User: The target is a DUF507 family protein from Syntrophobacteraceae.

Target sequence: MSRWMQIDIRLLPVYGPGGLRKVFPKIAAFLKERGYQRSLEQEPSLYHLVEVLERVRKDPNVPSPEKGDLEAAGFDRLVAVRDEARLHLLARRLNELDRSLYVLEDLFQDLERDLN

Starting minibinder: DTYVVDVDLGGQPVTARISPSGKILDSTADNAKIEKADNRLRIEIPRPGRLNRVLEITPAPDAPDDTVTIPARLEN

The predicted pose of the binder on its target:
């Protein structure tokens, strides 16, 4: 009998009944208008929503002024905080991860306010 | 035999007991909504004024990129 069993654990914020579109309607509209409706329908967590927005920034089919809107709203800091959260997850520092998720949520609220 | 994992989220303790076959036996978490299935534990923790947190525990081997694998100890 092993003294240890390996288990998987994750900690994520959840959007509630109205989903991503209710919490962040401008971000949802931004993605829908730029051809990312299917990514939006997958209801990505805040952690993975950063990844979706990174794909928009790198997409050659999205015009440069629309990428500029994302950058002007502070997207680089979102990426930095998502990367910090992943470091905490991998180091099993759940309390630090939780704090990074609060910061990530604040940054998404800022993006939502600032996005046109 | 029973395996135990304890997690503390900002002073909010969560405990889960798991059989050697990987079945969720029991869980405790104050002020949280606990949803238990045979091989998955989902605990929704309120965060007033913020998005709620979901802590998920799966006694299974393969972690996707939003999970991490941790040890649960054998309880005697």
């Amino acid at each position: 009998m092993s003294r240890w069993m390996q288990i998987d654990i994750r900690l994520l914020p959840v959007y509630g009944p109205g989903g991503l579109r209710k919490v962040f309607p401008k971000i949802a509209a931004f993605l829908k208008e730029r051809g990312y409706q299917r990514s939006l329908e997958q209801e990505p967590s805040l952690y993975h929503l950063v990844e979706v927005l990174e794909r928009v920034r790198k997409d050659p089919n999205v015009p440069s002024p629309e990428k500029g809107d994302l950058e002007a709203a502070g997207f680089d800091r979102l990426v930095a905080v998502r990367d910090e959260a992943r470091l905490h997850l991998l180091a099993r520092r759940l309390n630090e991860l939780d704090r990074s998720l609060y910061v990530l949520e604040d940054l998404f609220q800022d993006l939502e306010r600032d996005l046109n | 035999d029973t395996y135990v994992v304890d997690v503390d989220l900002g002073g909010q303790p969560v405990t889960a007991r798991i059989s050697p076959s990987g079945k969720i036996l029991d869980s405790t978490a104050d002020n949280a909504k606990i949803e238990k299935a045979d091989n998955r534990l989902r605990i929704e923790i309120p965060r007033p004024g913020r998005l709620n947190r979901v802590l998920e525990i799966t006694p299974a081997p393969d972690a996707p990129d939003d999970t991490v694998t941790i040890p649960a100890r054998l309880e005697n």

Model: All structures and binding effects here are inferred by computation rather than observed.

User: How does the first candidate, L9T/L51Y/V68D, change affinity for the target?

Model: Probably lowers it sharply. Binder L51 nestles among target P13, V14, Y15, V23, L46 and E105; tyrosine keeps only the last two. T9 withdraws from target L11 and L94, D68 gives up valine's backbone bond to target I9, and the binder shifts. Polar side chains likely suit these greasy sites poorly.

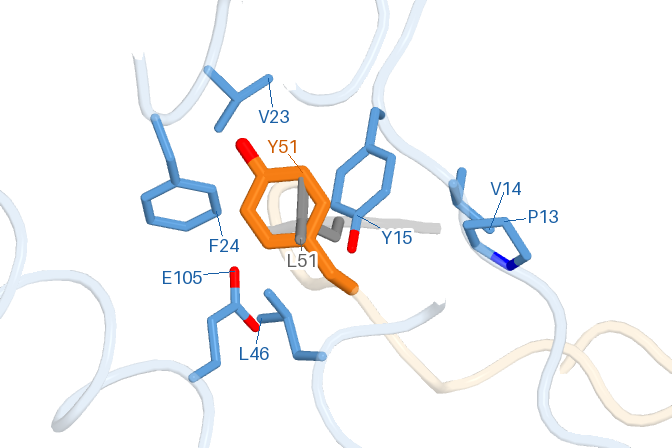
L51Y near target P13, V14, Y15, V23 and E105, with the old side chain gray, the new orange and target residues blue. Each close-up shows one of several predicted models, with close polar atoms joined by dashes; some don't hold up in repeat predictions, and the text doesn't count them.

User: Tell me whether R50P/A72V affects how the binder binds the target.

Model: It seems to: predicted binding weakens greatly. Binder R50 forms salt bridges with target E105 and D106, whereas proline just rests against target Q109. V72 keeps the backbone bond to target M5 and adds contact with I7, so the lost charge pairing is the more visible suspect.

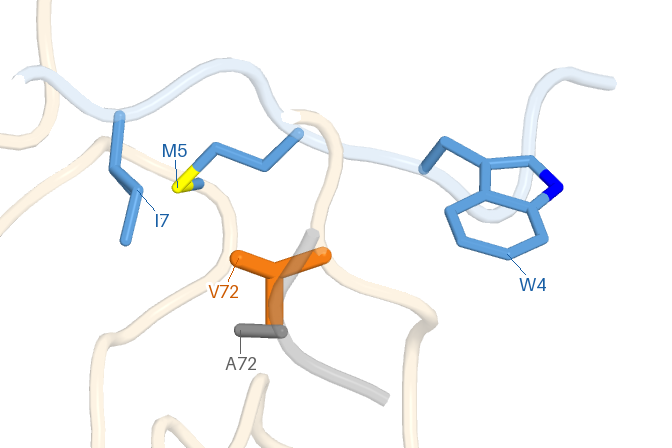
A72V beside target W4, M5 and I7.

User: Does I57N/V68Y/T69F improve complementarity at the interface?

Model: No, modelled binding worsens considerably. Binder Y68 trades valine's contacts with target L89 and R92 for L94. F69 lacks threonine's hydroxyl, and the hydrogen bonds to target D8 and R92 disappear. N57 stays peripheral. Aromatic rings may be too bulky for this strand.

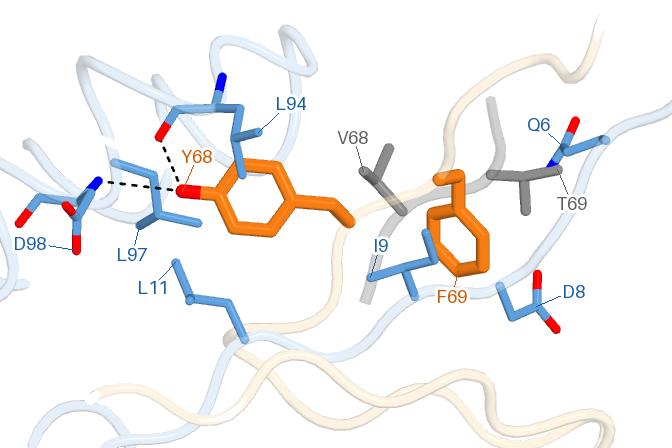
V68Y and T69F near target Q6, D8, I9 and L94.

User: Is binding preserved, improved, or reduced following A63L/R73A?

Model: Reduced, by prediction. Binder L63 leans against target D8 but loses alanine's backbone hydrogen bond to it, and binder T67 leaves target I9 and R10. A73 still meets target W4, though a methyl group presumably covers less of that ring than arginine does.

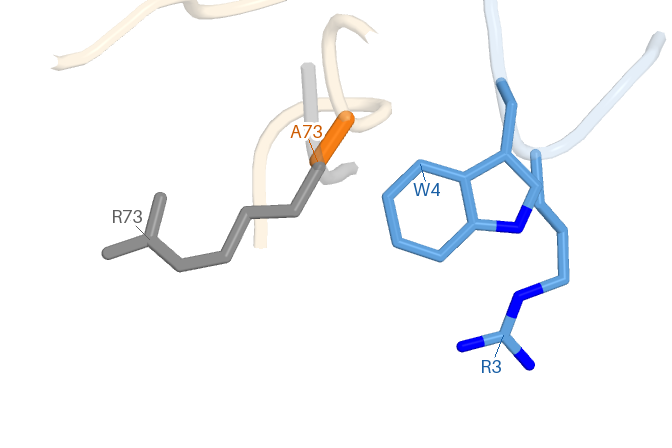
R73A beside target R3 and W4.

User: How does A60K/D62K/P71R change affinity?

Model: Probably lowers it a lot. Binder K60 gains a backbone bond to target Q6, K62 remains marginal, and R71 touches target W4 as proline does. Binder Y3 loses target M1, but the contacts hardly explain so large a drop.

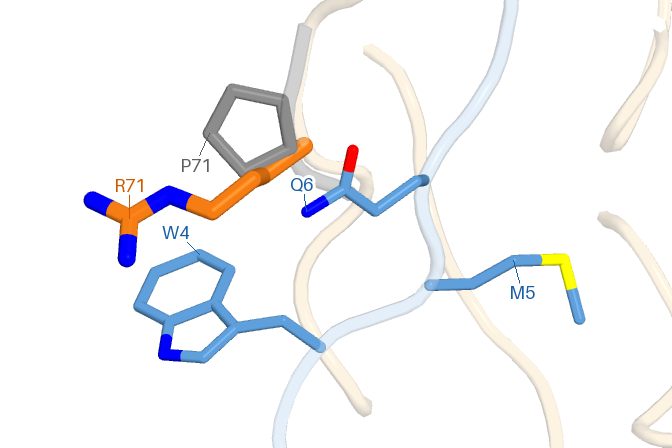
P71R beside target W4, M5 and Q6.

User: Tell me whether R47V/A72Y affects binding.

Model: It seems to: computed binding is much weaker. Binder V47 still touches target Y102 but cannot reproduce arginine's hydrogen bond to it or the salt bridge with D98. Y72 reaches target I7 and I9 while losing the backbone bond to M5, suggesting that the ring disrupts strand pairing.

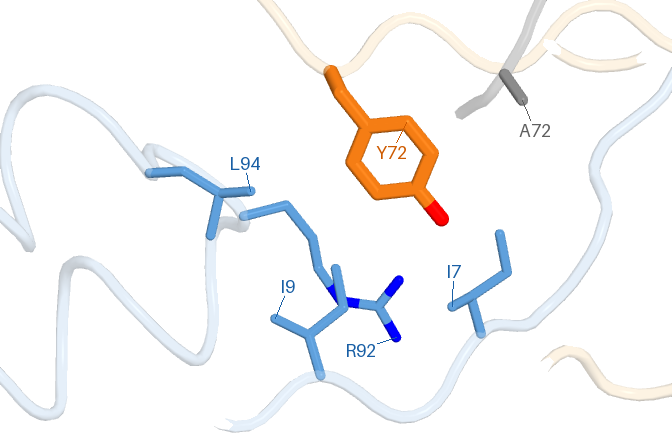
A72Y near target I7, I9, R92 and L94, with the old binder laid onto the new pose.

User: Does P20A/R53A/R73K improve complementarity?

Model: No, predicted binding falls steeply. Binder R53 lies against target L11, L101 and Y102 and pairs its charge with D98; alanine offers neither reach nor charge. A20 also loses target M1, while K73 retains W4. Arginine's removal at 53 looks costliest, though no candidate isolates it.

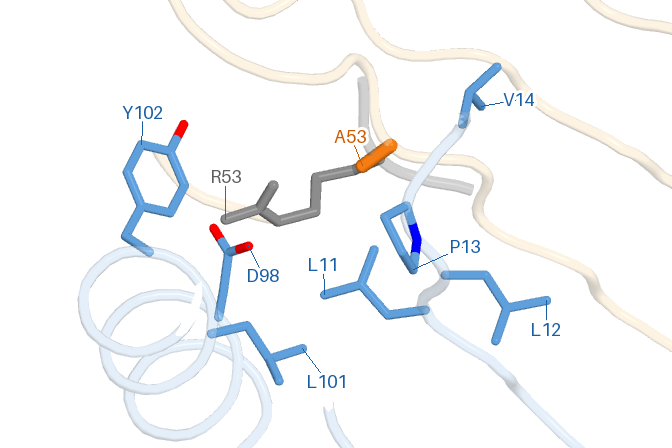
R53A near target L11, D98, L101 and Y102.

User: Is binding preserved, improved, or reduced following V5I/E56K/R73G?

Model: Greatly reduced in the prediction, which finds no reliable arrangement for the complex. In the incumbent, binder V5 touches target I7, E56 pairs with R10, and R73 lies against W4. Lysine might repel target R10 and glycine might loosen its strand, but the new contacts are unknown.

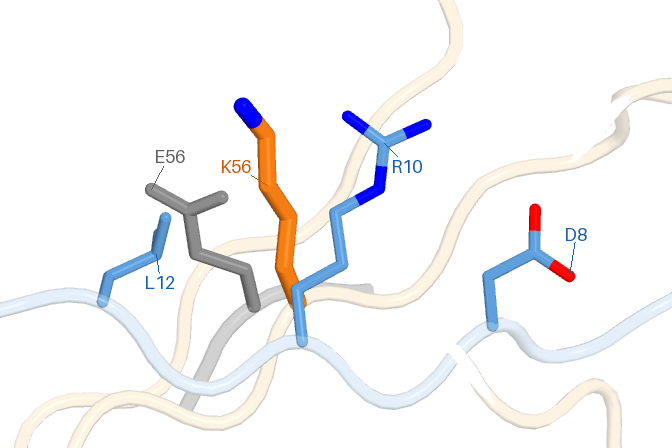
E56K near target D8, R10 and L12.

User: How does V5A/V7L/R53S change affinity?

Model: Probably lowers it substantially. Binder A5 nearly lets go of target I7, and L7 meets target I9 instead of L94. S53 only grazes the surface that arginine covers, with no salt bridge to target D98. Serine, like alanine, seems too short here.

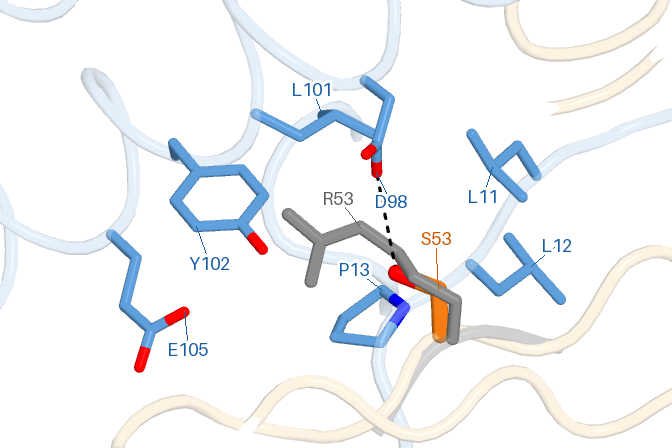
R53S near target L11, D98, L101 and Y102.

User: Tell me whether L9I/V68A/A72H affects binding.

Model: It seems to: modelled binding weakens. Binder I9 keeps target L11 and exchanges L94 for D98. A68 loses valine's hold on target L89 and R92, and H72 makes no lasting contact. The backbone bonds to target I9 and M5 vanish, suggesting that this binder strand peels away.

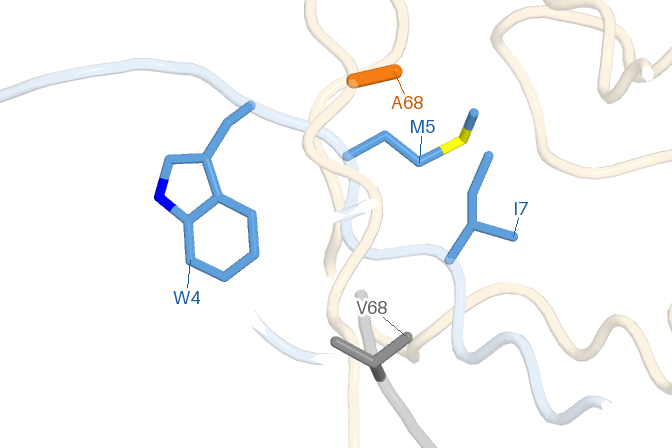
V68A with target W4, M5 and I7, the old binder laid onto the new pose.

User: Does Y3F/L51P improve complementarity?

Model: No, computed binding is far worse. Binder F3 retains target W4 and M5 but loses M1 and the hydrogen bond to S2. P51 abandons nearly all of leucine's patch, and binder R47 and R50 lose hydrogen bonds to target Y102. Proline may distort the whole loop.

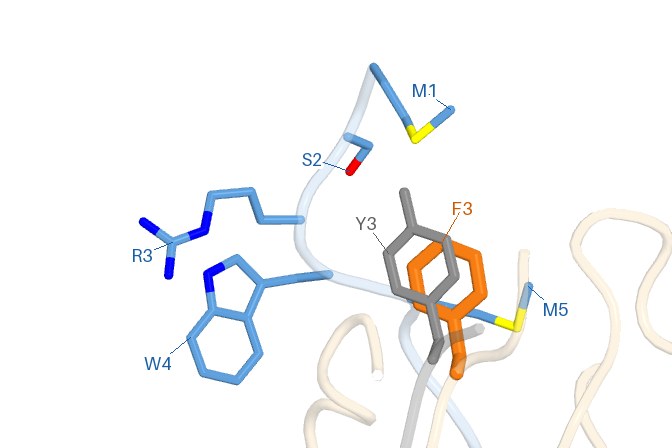
Y3F beside target M1, S2, W4 and M5.

User: Is binding preserved, improved, or reduced following L55Y/D62E?

Model: Reduced, the model suggests. Binder Y55 keeps leucine's contacts with target I9 and L11 and adds a hydrogen bond to D98, while E62 stays peripheral. However, binder L9 loses target L11 and L94, so the larger ring may crowd the hydrophobic cluster.

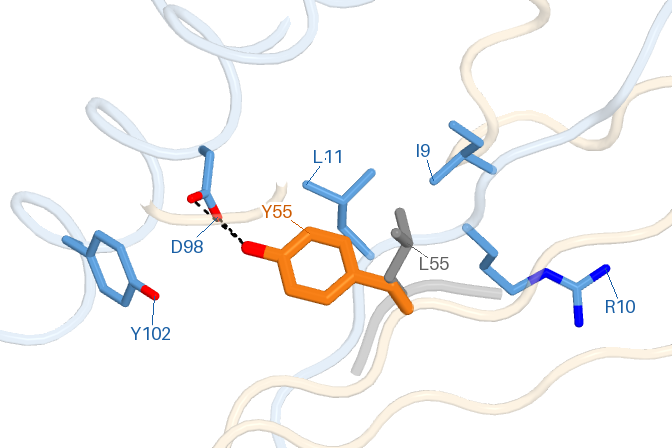
L55Y near target I9, L11 and D98.

User: How does Y3K/P20Y change affinity?

Model: Probably lowers it. Binder K3 keeps target M5 but loses tyrosine's contacts with M1, S2 and W4. Y20 touches target M5 rather than M1. A flexible, charged chain plausibly fits this largely nonpolar end of the target less well than a ring.

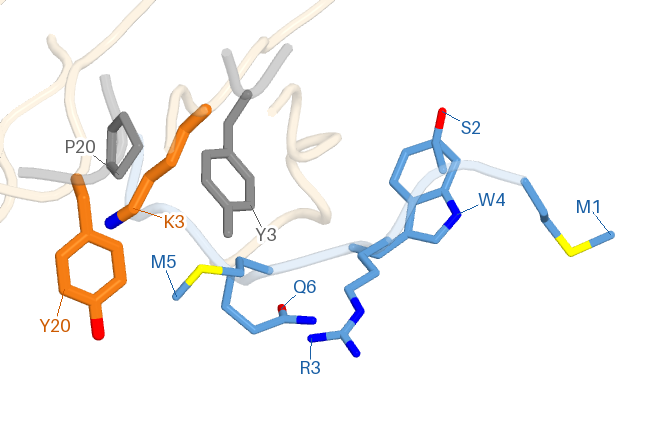
Y3K and P20Y near target M1, S2, W4 and M5.

User: Tell me whether Y3F/K36I/V54A affects binding.

Model: It seems to: predicted binding improves, and this candidate becomes the incumbent. Binder A54 keeps its backbone bond to target L12 and now sits against L12 rather than V14, which binder N52 picks up. A smaller side chain may let the strands settle together. F3 again loses target M1 and S2, and position 36 has no lasting target contact before or after. No swap can claim sole credit.

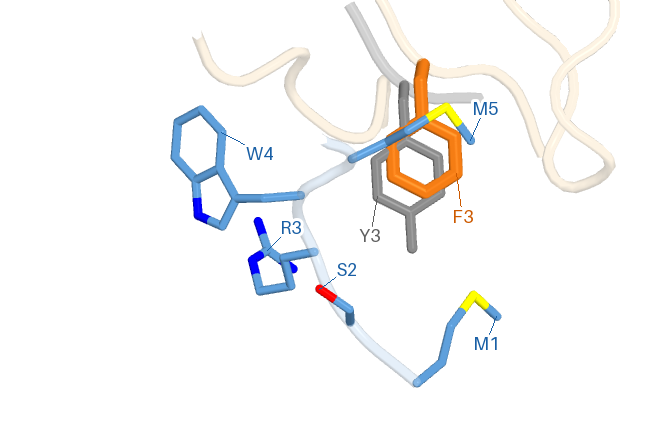
Y3F beside target M1, S2, W4 and M5.

User: Does F3Y/N31G improve complementarity over that incumbent?

Model: Yes, modelled binding improves, so these swaps carry forward alongside K36I/V54A. Binder Y3 keeps target W4 and M5 and restores the hydrogen bond to the S2 backbone, which phenylalanine's ring cannot make. Position 31 stays off the interface, although glycine could help indirectly through loop shape.

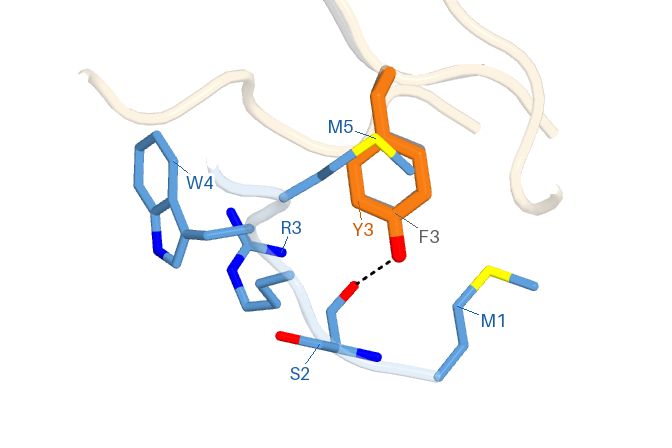
F3Y beside target S2, W4 and M5.

User: Is binding preserved, improved, or reduced following D8A/R53A/I57T?

Model: Heavily reduced by prediction, with no trustworthy placement of the binder. In the incumbent, binder D8 makes a backbone bond to target N95, R53 pairs with D98, and I57 touches I9. Losing charge and hydrophobic surface together could explain it, but the new contacts are unknown.

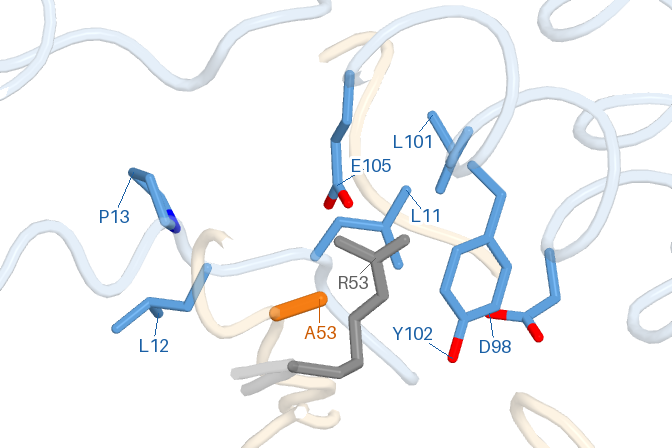
R53A near target L11, D98, L101 and Y102.

User: How does R47L/R53Q/P64A change affinity?

Model: Probably lowers it drastically. Binder L47 still touches target D98 and Y102, and Q53 keeps only L101, so neither former arginine site offers D98 a salt bridge. A64 also recedes from target R10. Side-chain length without positive charge appears insufficient.

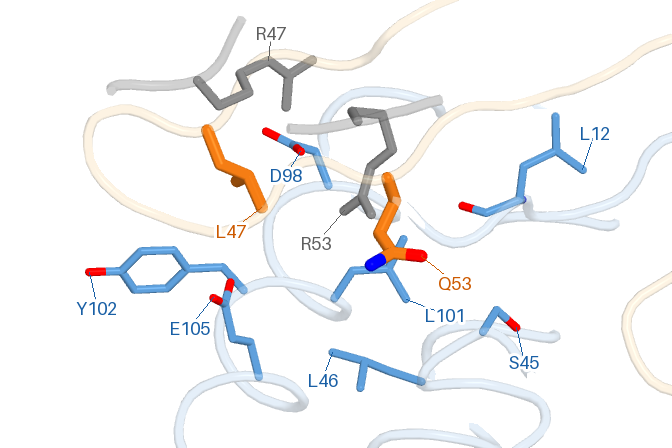
R53Q and R47L near target D98, L101 and Y102.

User: Tell me whether P20D/R53H/E56Q affects binding.

Model: It seems to: expected binding weakens severely. Binder H53 hydrogen-bonds to target D98 and touches L101, but loses the salt bridge, L11 and Y102. D20 leaves target M1, while Q56 preserves glutamate's contacts with R10 and L12. Shorter and mostly neutral, histidine seems a poor stand-in for arginine.

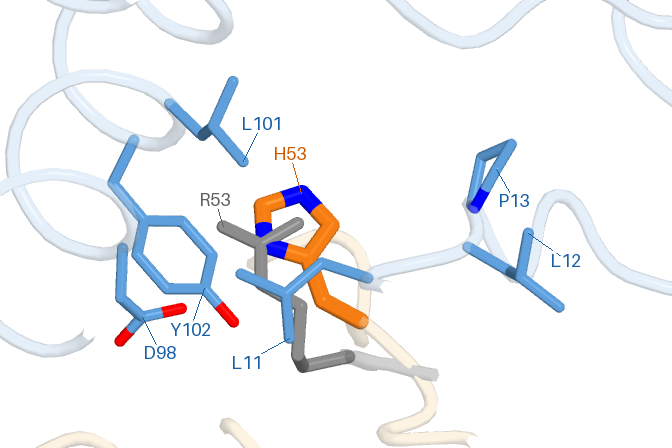
R53H near target L11, D98, L101 and Y102.

User: Does I57S/L74I improve complementarity?

Model: No, predicted binding is far worse, and no dependable complex emerges. In the incumbent, binder I57 touches target I9, while L74 lies against M1 and R3 and pairs with the R3 backbone. Serine removes hydrophobic surface and isoleucine moves a branch toward the backbone; either could matter.

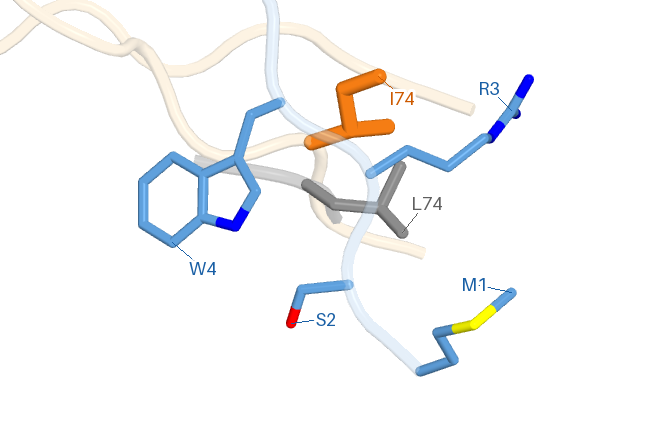
L74I beside target M1, S2 and R3.

User: Which design is best overall, and what does this target want?

Model: The best carries N31G/K36I/V54A, with tyrosine restored at position 3. It is predicted to bind far better than the start, with a confidently modelled interface.

Final sequence: DTYVVDVDLGGQPVTARISPSGKILDSTADGAKIEIADNRLRIEIPRPGRLNRALEITPAPDAPDDTVTIPARLEN

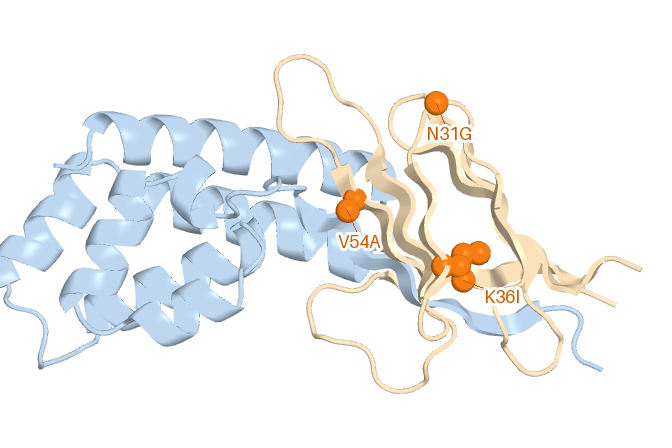
The final complex, with the target pale blue, the binder pale orange and side chains differing from the start as orange spheres.

The predictions favor backbone pairing along the target's strand residues and adjoining loops: binder 52, 54, 56 and 58 meet target V14, L12, R10 and D8, while binder 68, 70, 72 and 74 meet target I9, I7, M5 and R3. Preferred binder side chains there are compact, with alanine at 54 and 72, valine at 68 and threonine at 69.

They also favor aliphatic residues at binder 9, 55 and 57 against target I9, L11 and L94, leucine at 51 near target Y15 and V23, and tyrosine at 3 beside target S2, W4 and M5. Arginines at binder 47, 50 and 53 complement the target helix bearing D98, Y102 and D106.

Predicted binding suffers in candidates that remove those arginines, put proline at binder 50 or 51, make 57 polar, or place rings at 55, 68, 69 or 72. Since every candidate combines swaps, each of these preferences remains an inference.